Biochemist: Our target is a helix-turn-helix transcriptional regulator from Weissella confusa, possibly just one domain. Where does the 77-residue minibinder sit?

Target: MGLRELRKARRLTQRQVADRLGIPQNTLSRYESGKRNAVDFAHVYKLSKFYNVAPGEINPKYSDLEGK

Starting binder: SVVRWLRDAPSSMEEYLPAAGRILWRLARRVSGSVSISEEQFAERFRRLYEATGYSPREFRRQIAGLAQALIEAAAQ

Backbone model:
Amino acid sequence: MGLRELRKARRLTQRQVADRLGIPQNTLSRYESGKRNAVDFAHVYKLSKFYNVAPGEINPKYSDLEGK
Amino acid sequence: SVVRWLRDAPSSMEEYLPAAGRILWRLARRVSGSVSISEEQFAERFRRLYEATGYSPREFRRQIAGLAQALIEAAAQ
């Protein structure tokens, strides 16, 4: 499930998520569209906690970051 | 500061990764009160992440420093 789908499932706007997590909205937009594939470690942490998903669901290269 | 050290440390990655892992483990414990895995297991996850991402040492240190900053902010709330 992609980042956009996770957000839409919770009926939130990009601005709501960006403001809540302190991530620039344009950066979140680029993660969701795939224009920026390398999600910063800080943002993987924030997004995984916010959506309550494993870091590997945010970026498969982070599959070993369980519990973060 | 610890964040500046994590970003700018002159150490080899062999020395850096265990030290950074211990710092991040302690920060994570401050955020959540406990961490279920040992310091060593926690640090090993970052070694594997370093290998998996293919980041240069400089880029990896920047990412670790950013993560540490996010944990410090979370712990302050």

Structural biologist: Its third and fourth helices lie against helices and loops in the target's C-terminal half, around target Phe41, Tyr45 and Asp64. Every structure and binding verdict here comes from computation, not experiment.

Biochemist: The first mutant changes binder leucine 67 and alanine 74 to valine. Leu67 rests on target Tyr45, which Ala74 grazes. Is that expected to enhance or reduce affinity?

Structural biologist: It is expected to reduce it greatly. No reliable bound arrangement emerges, so contacts cannot say which mutation matters.

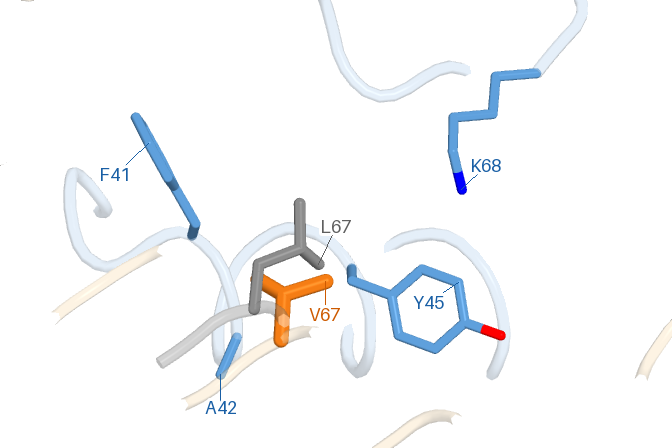
Binder leucine 67 to valine, old side chain gray and new orange, with target Phe41 and Tyr45 in blue. Throughout, dashed lines are the polar contacts of just the one model drawn; the discussion ignores those that don't recur across predictions.

Biochemist: Again from the start, take leucine 71 to methionine and alanine 74 to aspartate. Leu71 also leans on target Tyr45. If built, would this be expected to beat the starting design?

Structural biologist: Most likely, yes, going by the prediction, and it becomes the working design. Met71 stays on target Tyr45, while Asp74 hydrogen-bonds to that tyrosine and forms a salt bridge with target Lys49. Those polar links plausibly help, though the methionine may contribute too.

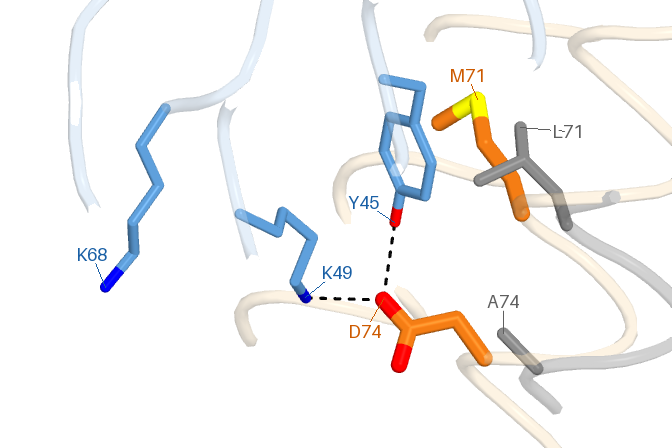
Binder leucine 71 to methionine and alanine 74 to aspartate, with target Tyr45 and Lys49.

Biochemist: Next come aspartate 8 to glutamate in helix 1 and leucine 24 to phenylalanine in helix 2, neither steadily touching the target. The predicted effect on binding?

Structural biologist: Improvement. Both join the working design. Neither new residue holds a target contact, although binder Leu67 gains target Phe41 and binder Thr53 loses target Tyr62. Any benefit is presumably indirect.

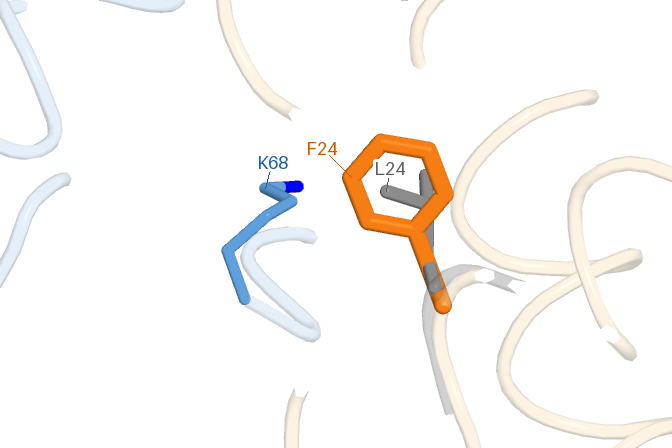
Binder leucine 24 to phenylalanine, with target Lys68.

Biochemist: In helix 3, consider arginine 45 to glutamine and arginine 48 to isoleucine. Both arginines lie against target Leu65, and Arg45 hydrogen-bonds to the target's Glu66 backbone. Is predicted affinity gained or lost?

Structural biologist: Much is lost, as modelled. Gln45 keeps the backbone bond, but Ile48 only brushes target Asp64. Removing two positive charges probably suits this acidic stretch poorly.

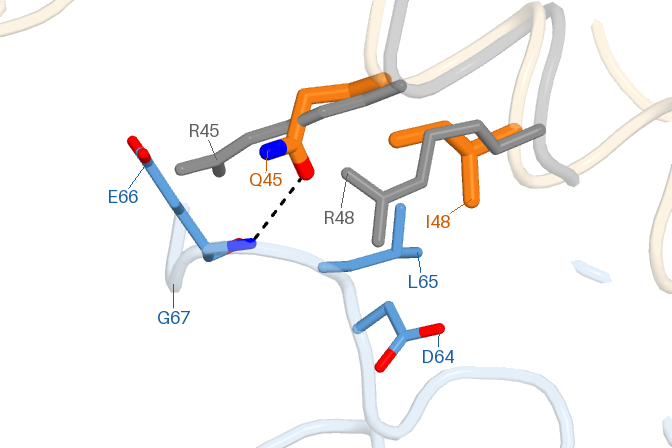
Binder arginine 45 to glutamine and arginine 48 to isoleucine, with target Asp64, Leu65 and Glu66.

Biochemist: What about arginine 30 to leucine in helix 2 and serine 36 to alanine in a loop? Neither has a lasting target contact. A stronger or weaker candidate?

Structural biologist: Stronger, the predictions suggest, so the working design takes both. They still make no steady contact, while binder Thr53 regains target Tyr62. The contacts offer little further explanation.

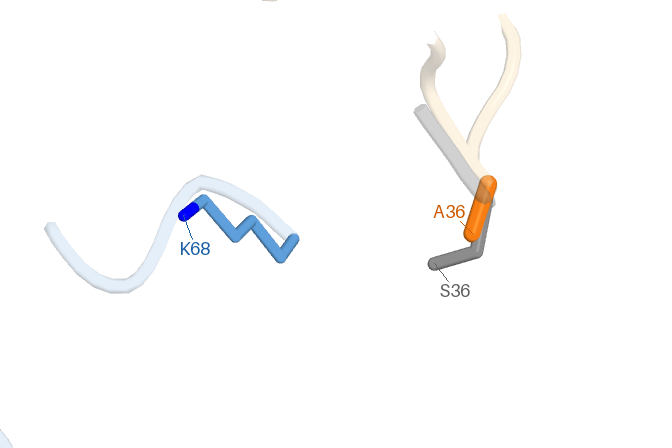
Binder serine 36 to alanine, with target Lys68.

Biochemist: Now tyrosine 55 to arginine, in the loop before helix 4, and leucine 67 to lysine. Both originals touch target Phe41, and Leu67 also meets Tyr45. Predicted to be affinity-enhancing or reducing?

Structural biologist: Expected to be sharply reducing, with no dependable placement on the target. Charged side chains are probably poor replacements for the nonpolar cover around those rings.

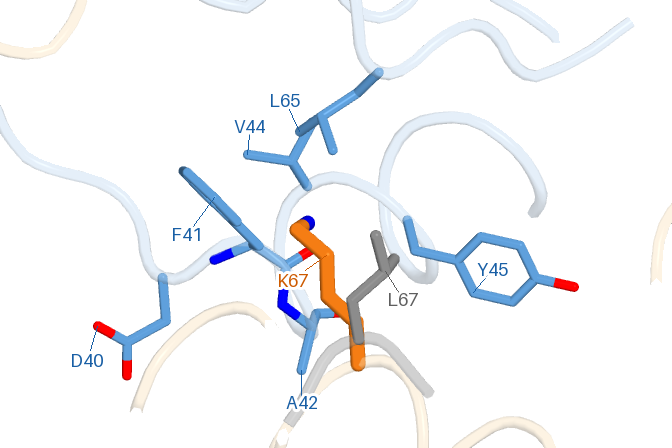
Binder leucine 67 to lysine, overlaid on the earlier design's pose, with target Phe41 and Tyr45.

Biochemist: Take arginine 45 to histidine and aspartate 74 to glutamate. Arg45 meets target Asp64 and the Glu66 backbone; Asp74 holds target Tyr45 and Lys49. Would this beat the working design?

Structural biologist: Probably not; it is predicted to fall far short. Glu74 preserves the aspartate's interactions, but His45 loses the backbone bond, and binder Arg48 loses its salt bridge to target Asp64. Histidine's shorter reach is a plausible cause, though not isolated here.

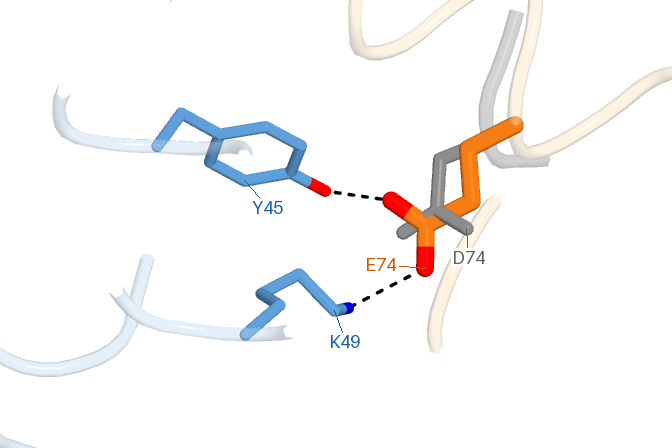
Binder aspartate 74 to glutamate, with target Tyr45 and Lys49.

Biochemist: In helix 4, we have glutamine 63 to alanine and leucine 67 to phenylalanine. Gln63 hydrogen-bonds to target Asp40 and the Phe41 backbone, while Leu67 spans target Phe41 and Tyr45. A verdict on the modelled consequence?

Structural biologist: Decline. It is steep, and no convincing complex forms. Alanine cannot supply those hydrogen bonds, and phenylalanine may crowd the rings.

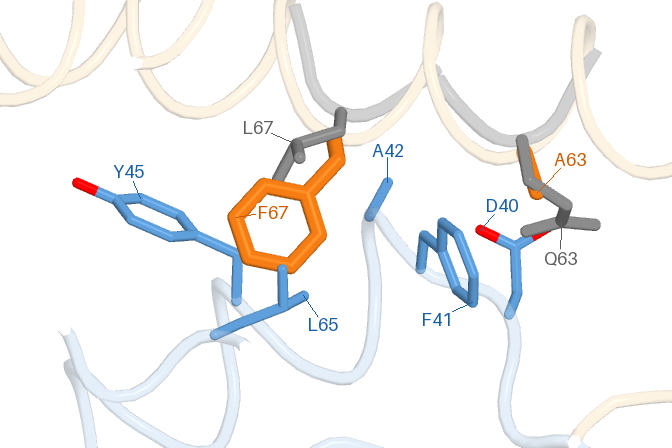
Binder glutamine 63 to alanine and leucine 67 to phenylalanine, with target Asp40, Phe41 and Tyr45.

Biochemist: Then phenylalanine 42 to tyrosine and arginine 48 to lysine, in helix 3. Phe42 skims target Gly67, and Arg48 pairs with target Asp64. Is the mutant expected to gain or lose affinity?

Structural biologist: It loses heavily in predicted affinity. Tyr42 reaches target Lys68, but Lys48 touches Asp64 without the salt bridge. Positive charge alone may not replace arginine's longer, forked side chain.

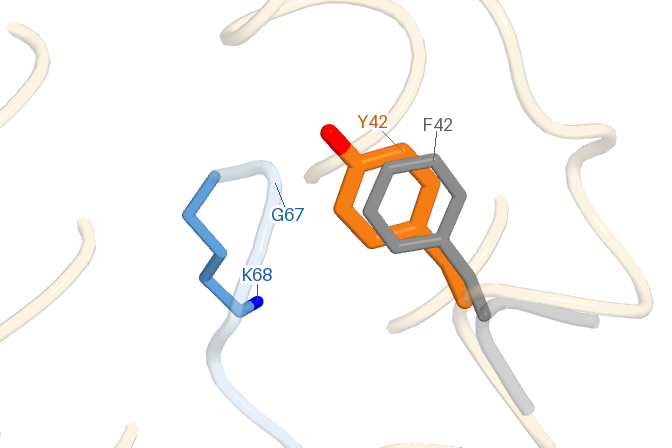
Binder phenylalanine 42 to tyrosine, with target Gly67 and Lys68.

Biochemist: Consider leucine 67 to histidine, with methionine 71 back to leucine. Both currently sit against target Tyr45, and Leu67 against Phe41 too. Stronger or weaker?

Structural biologist: Much weaker as modelled, and its position on the target is uncertain. The starting design docks with Leu71, so I suspect the polar histidine, although both changed together.

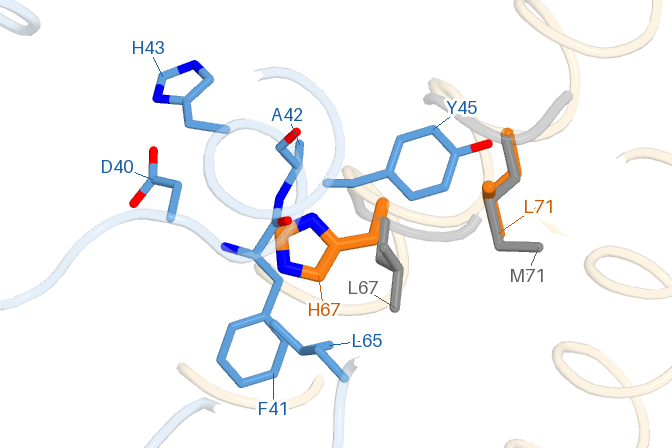
Binder leucine 67 to histidine and methionine 71 to leucine, overlaid on the earlier design's pose, with target Phe41 and Tyr45.

Biochemist: In the loops, take alanine 36 to glutamine and tyrosine 55 to leucine. Ala36 has no regular target partner; Tyr55 touches target Phe41. Would that enhance or reduce modelled affinity?

Structural biologist: A reduction is expected. Gln36 grazes target Lys68, and Leu55 still meets Phe41. An aromatic partner may suit that ring better, but the contacts don't settle it.

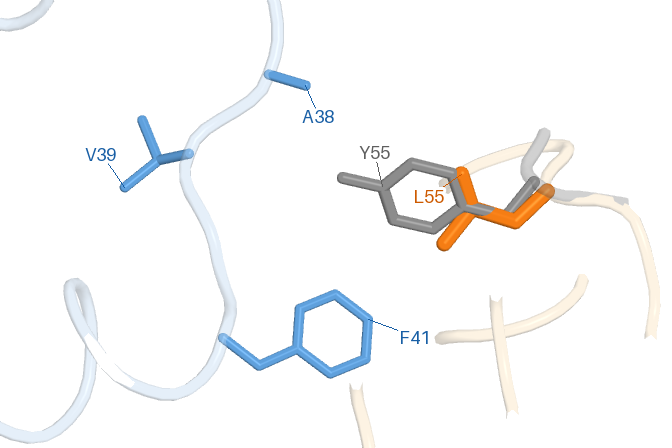
Binder tyrosine 55 to leucine, with target Ala38, Val39 and Phe41.

Biochemist: Suppose alanine 52 goes to valine and methionine 71 to isoleucine. Ala52, in helix 3, contacts target Lys61, and Met71 target Tyr45. Would that outdo the working design?

Structural biologist: Probably not; its computed binding is far poorer. Both contacts survive, so they don't explain it. Valine and isoleucine branch close to the backbone, which may sit badly in these helices.

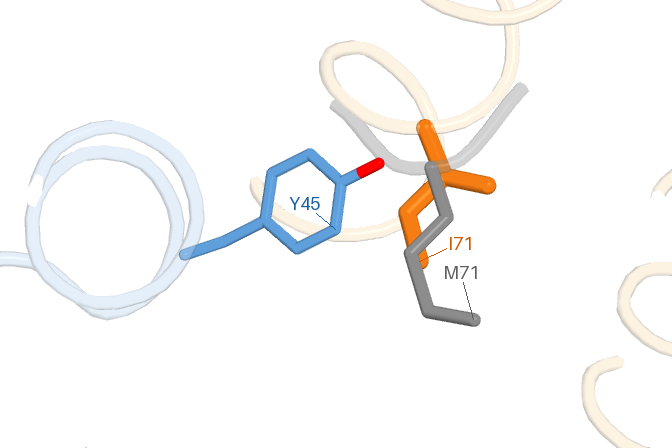
Binder methionine 71 to isoleucine, with target Tyr45.

Biochemist: Now valine 31 to isoleucine and isoleucine 64 to valine. Val31, in helix 2, just reaches target Tyr45 and Lys49; Ile64, in helix 4, presses on target Phe41. The prediction?

Structural biologist: Decline, and a large one. Ile31 has no steady target contact, and Val64 scarcely reaches Phe41. Trimming one carbon may loosen the packing around that ring.

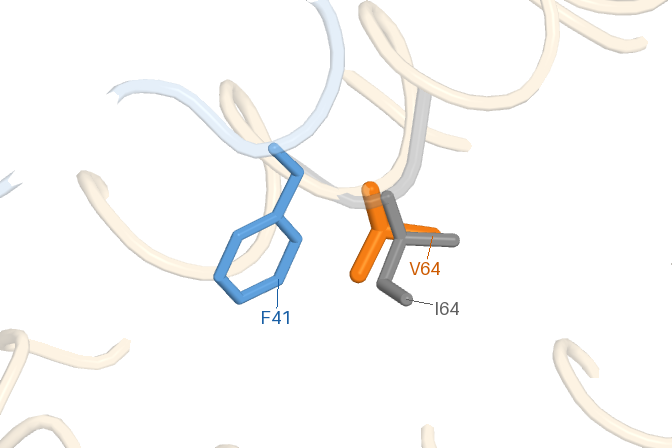
Binder isoleucine 64 to valine, with target Phe41.

Biochemist: How about tyrosine 55 to serine and methionine 71 to leucine, replacing partners of target Phe41 and Tyr45 respectively? Does computed affinity rise or fall?

Structural biologist: It is predicted to fall. Leu71 keeps Tyr45, but Ser55 no longer holds Phe41. Serine is probably too small to cover it, though the earlier leucine suggests that contact alone may not suffice.

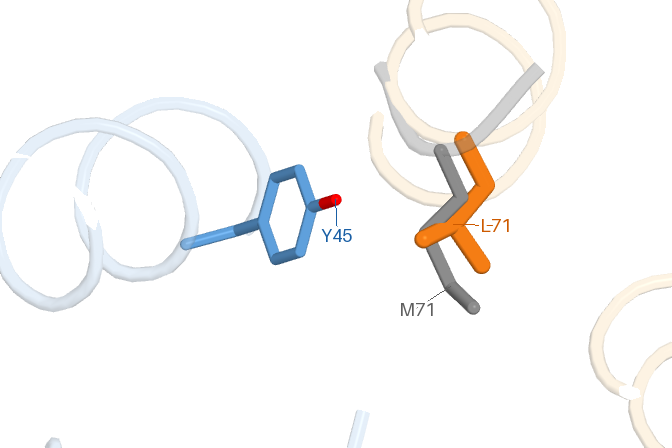
Binder methionine 71 to leucine, with target Tyr45.

Biochemist: Next, phenylalanine 42 to methionine and alanine 52 to isoleucine. Phe42 brushes target Gly67, and Ala52 meets target Lys61. A stronger or weaker candidate?

Structural biologist: Far weaker, the predictions suggest. Met42 loses contact, while Ile52 spreads across target Lys61, Tyr62 and Leu65. Binder Arg45 and Arg48 both stop packing against target Asp64, so the added bulk may disturb its neighbours.

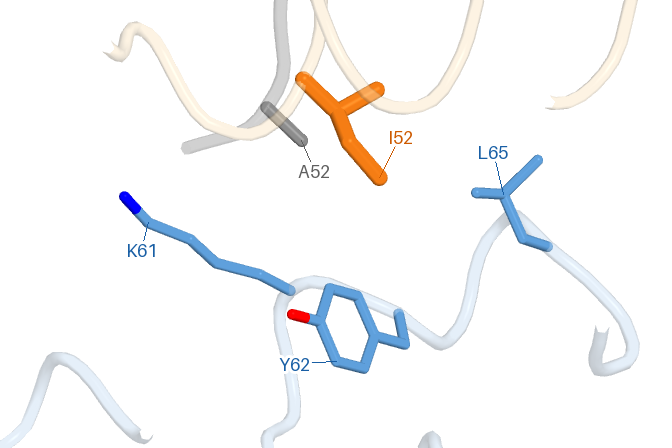
Binder alanine 52 to isoleucine, with target Lys61, Tyr62 and Leu65.

Biochemist: Pair alanine 52 to isoleucine, beside target Lys61, with leucine 67 to phenylalanine, beside target Phe41 and Tyr45. Enhancing or reducing?

Structural biologist: Expected to be strongly reducing. Those contacts persist and Phe67 adds target Lys68, but binder Arg45 and Arg48 lose their hold on target Asp64, salt bridge included. Larger side chains may shift how the helices sit.

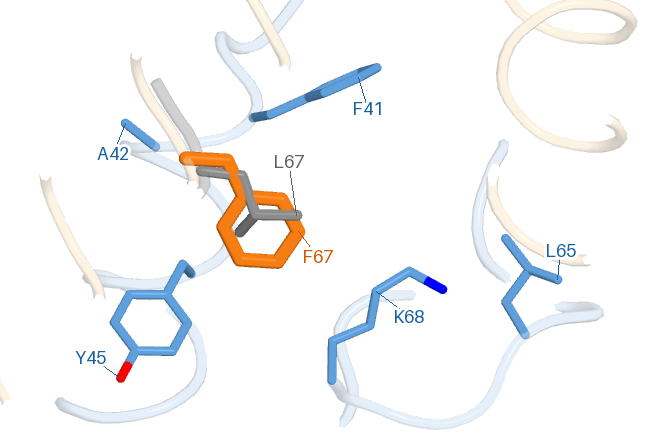
Binder leucine 67 to phenylalanine, with target Phe41, Tyr45 and Lys68.

Biochemist: Take arginine 45 to histidine and glycine 66 to tyrosine. Arg45 engages target Asp64 and Glu66; Gly66, in helix 4, lightly touches target Ala42. Is this predicted to beat the working design?

Structural biologist: No; it is modelled as much worse. Tyr66 lies on Ala42 and hydrogen-bonds to target His43, but His45 only grazes Asp64 and loses Glu66. The new bond may not repay that loss, or the tyrosine may itself intrude.

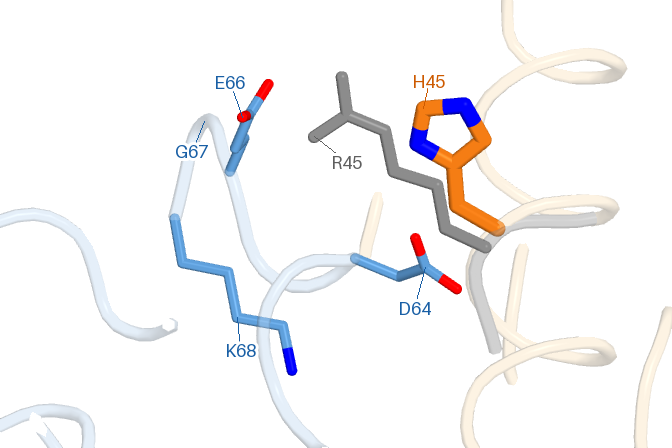
Binder arginine 45 to histidine, with target Asp64 and Glu66.

Biochemist: And arginine 45 to histidine with arginine 48 to asparagine, changing both partners of target Asp64? One word?

Structural biologist: Decline, predicted to be severe. His45 hydrogen-bonds to Asp64 and Asn48 touches it, but the salt bridge and the bond to the target's Glu66 backbone disappear. Largely neutral side chains seem inadequate here.

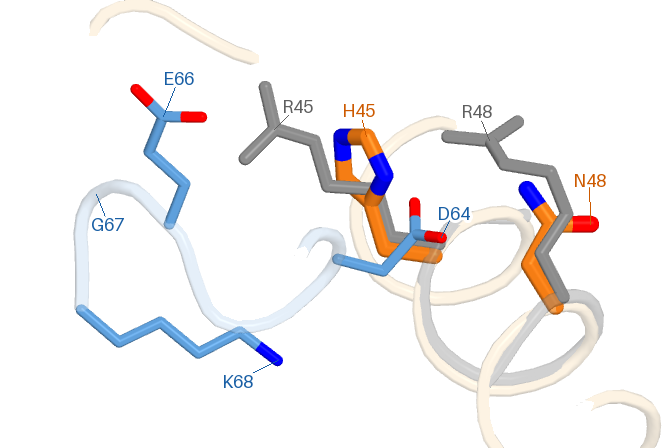
Binder arginine 45 to histidine and arginine 48 to asparagine, with target Asp64 and Glu66.

Biochemist: Consider phenylalanine 42 to methionine and alanine 76 to arginine. Phe42 skims target Gly67; Ala76, in helix 4, has no steady target partner. Is modelled affinity gained or lost?

Structural biologist: Lost, according to the prediction. Neither new residue holds the target, and losing such a faint contact explains little.

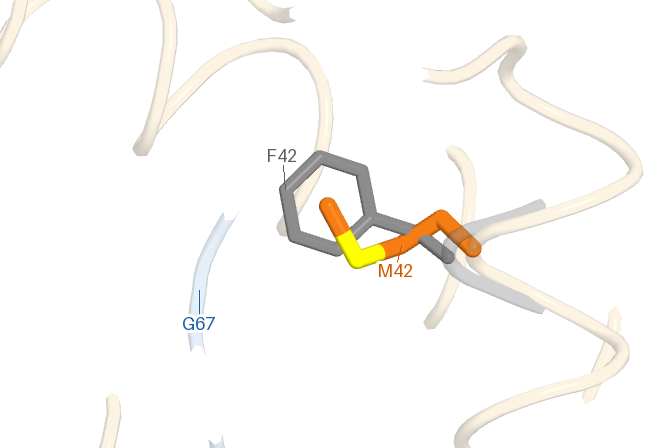
Binder phenylalanine 42 to methionine, with target Gly67.

Biochemist: Which design comes out best overall?

Structural biologist: The working design carrying Glu8, Phe24, Leu30, Ala36, Met71 and Asp74. It is predicted to bind far better than the start, with a confidently modelled interface.

Its sequence: SVVRWLREAPSSMEEYLPAAGRIFWRLARLVSGSVAISEEQFAERFRRLYEATGYSPREFRRQIAGLAQAMIEDAAQ

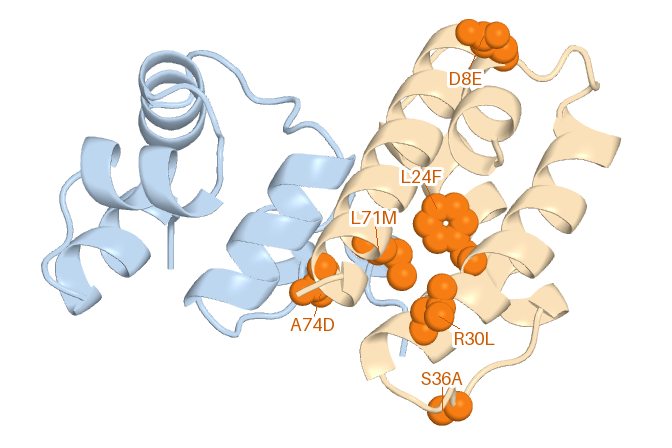
The whole final complex, target pale blue and binder pale orange, with side chains that differ from the start as orange spheres.

Biochemist: So what does this target want from a binder?

Structural biologist: The predictions favor a snug hydrophobic enclosure for target Phe41, built from binder Leu49, Thr53, Tyr55, Phe60, Ile64 and Leu67, with Gln63 hydrogen-bonding to target Asp40 and the Phe41 backbone. On one side, they favor nonpolar Leu67 and Met71 against target Tyr45, and acidic Asp74 linking target Tyr45 and Lys49. On the other, they favor long, positive Arg45 and Arg48 at target Asp64 and the Glu66 backbone, with small Ala52 beside target Lys61.

Because the mutations come in pairs, individual preferences remain inferences. Still, the predictions argue against replacing binder Leu67, Tyr55, Phe42 or either interface arginine, enlarging Ala52, or shortening Ile64, even when the mutant picks up new contacts.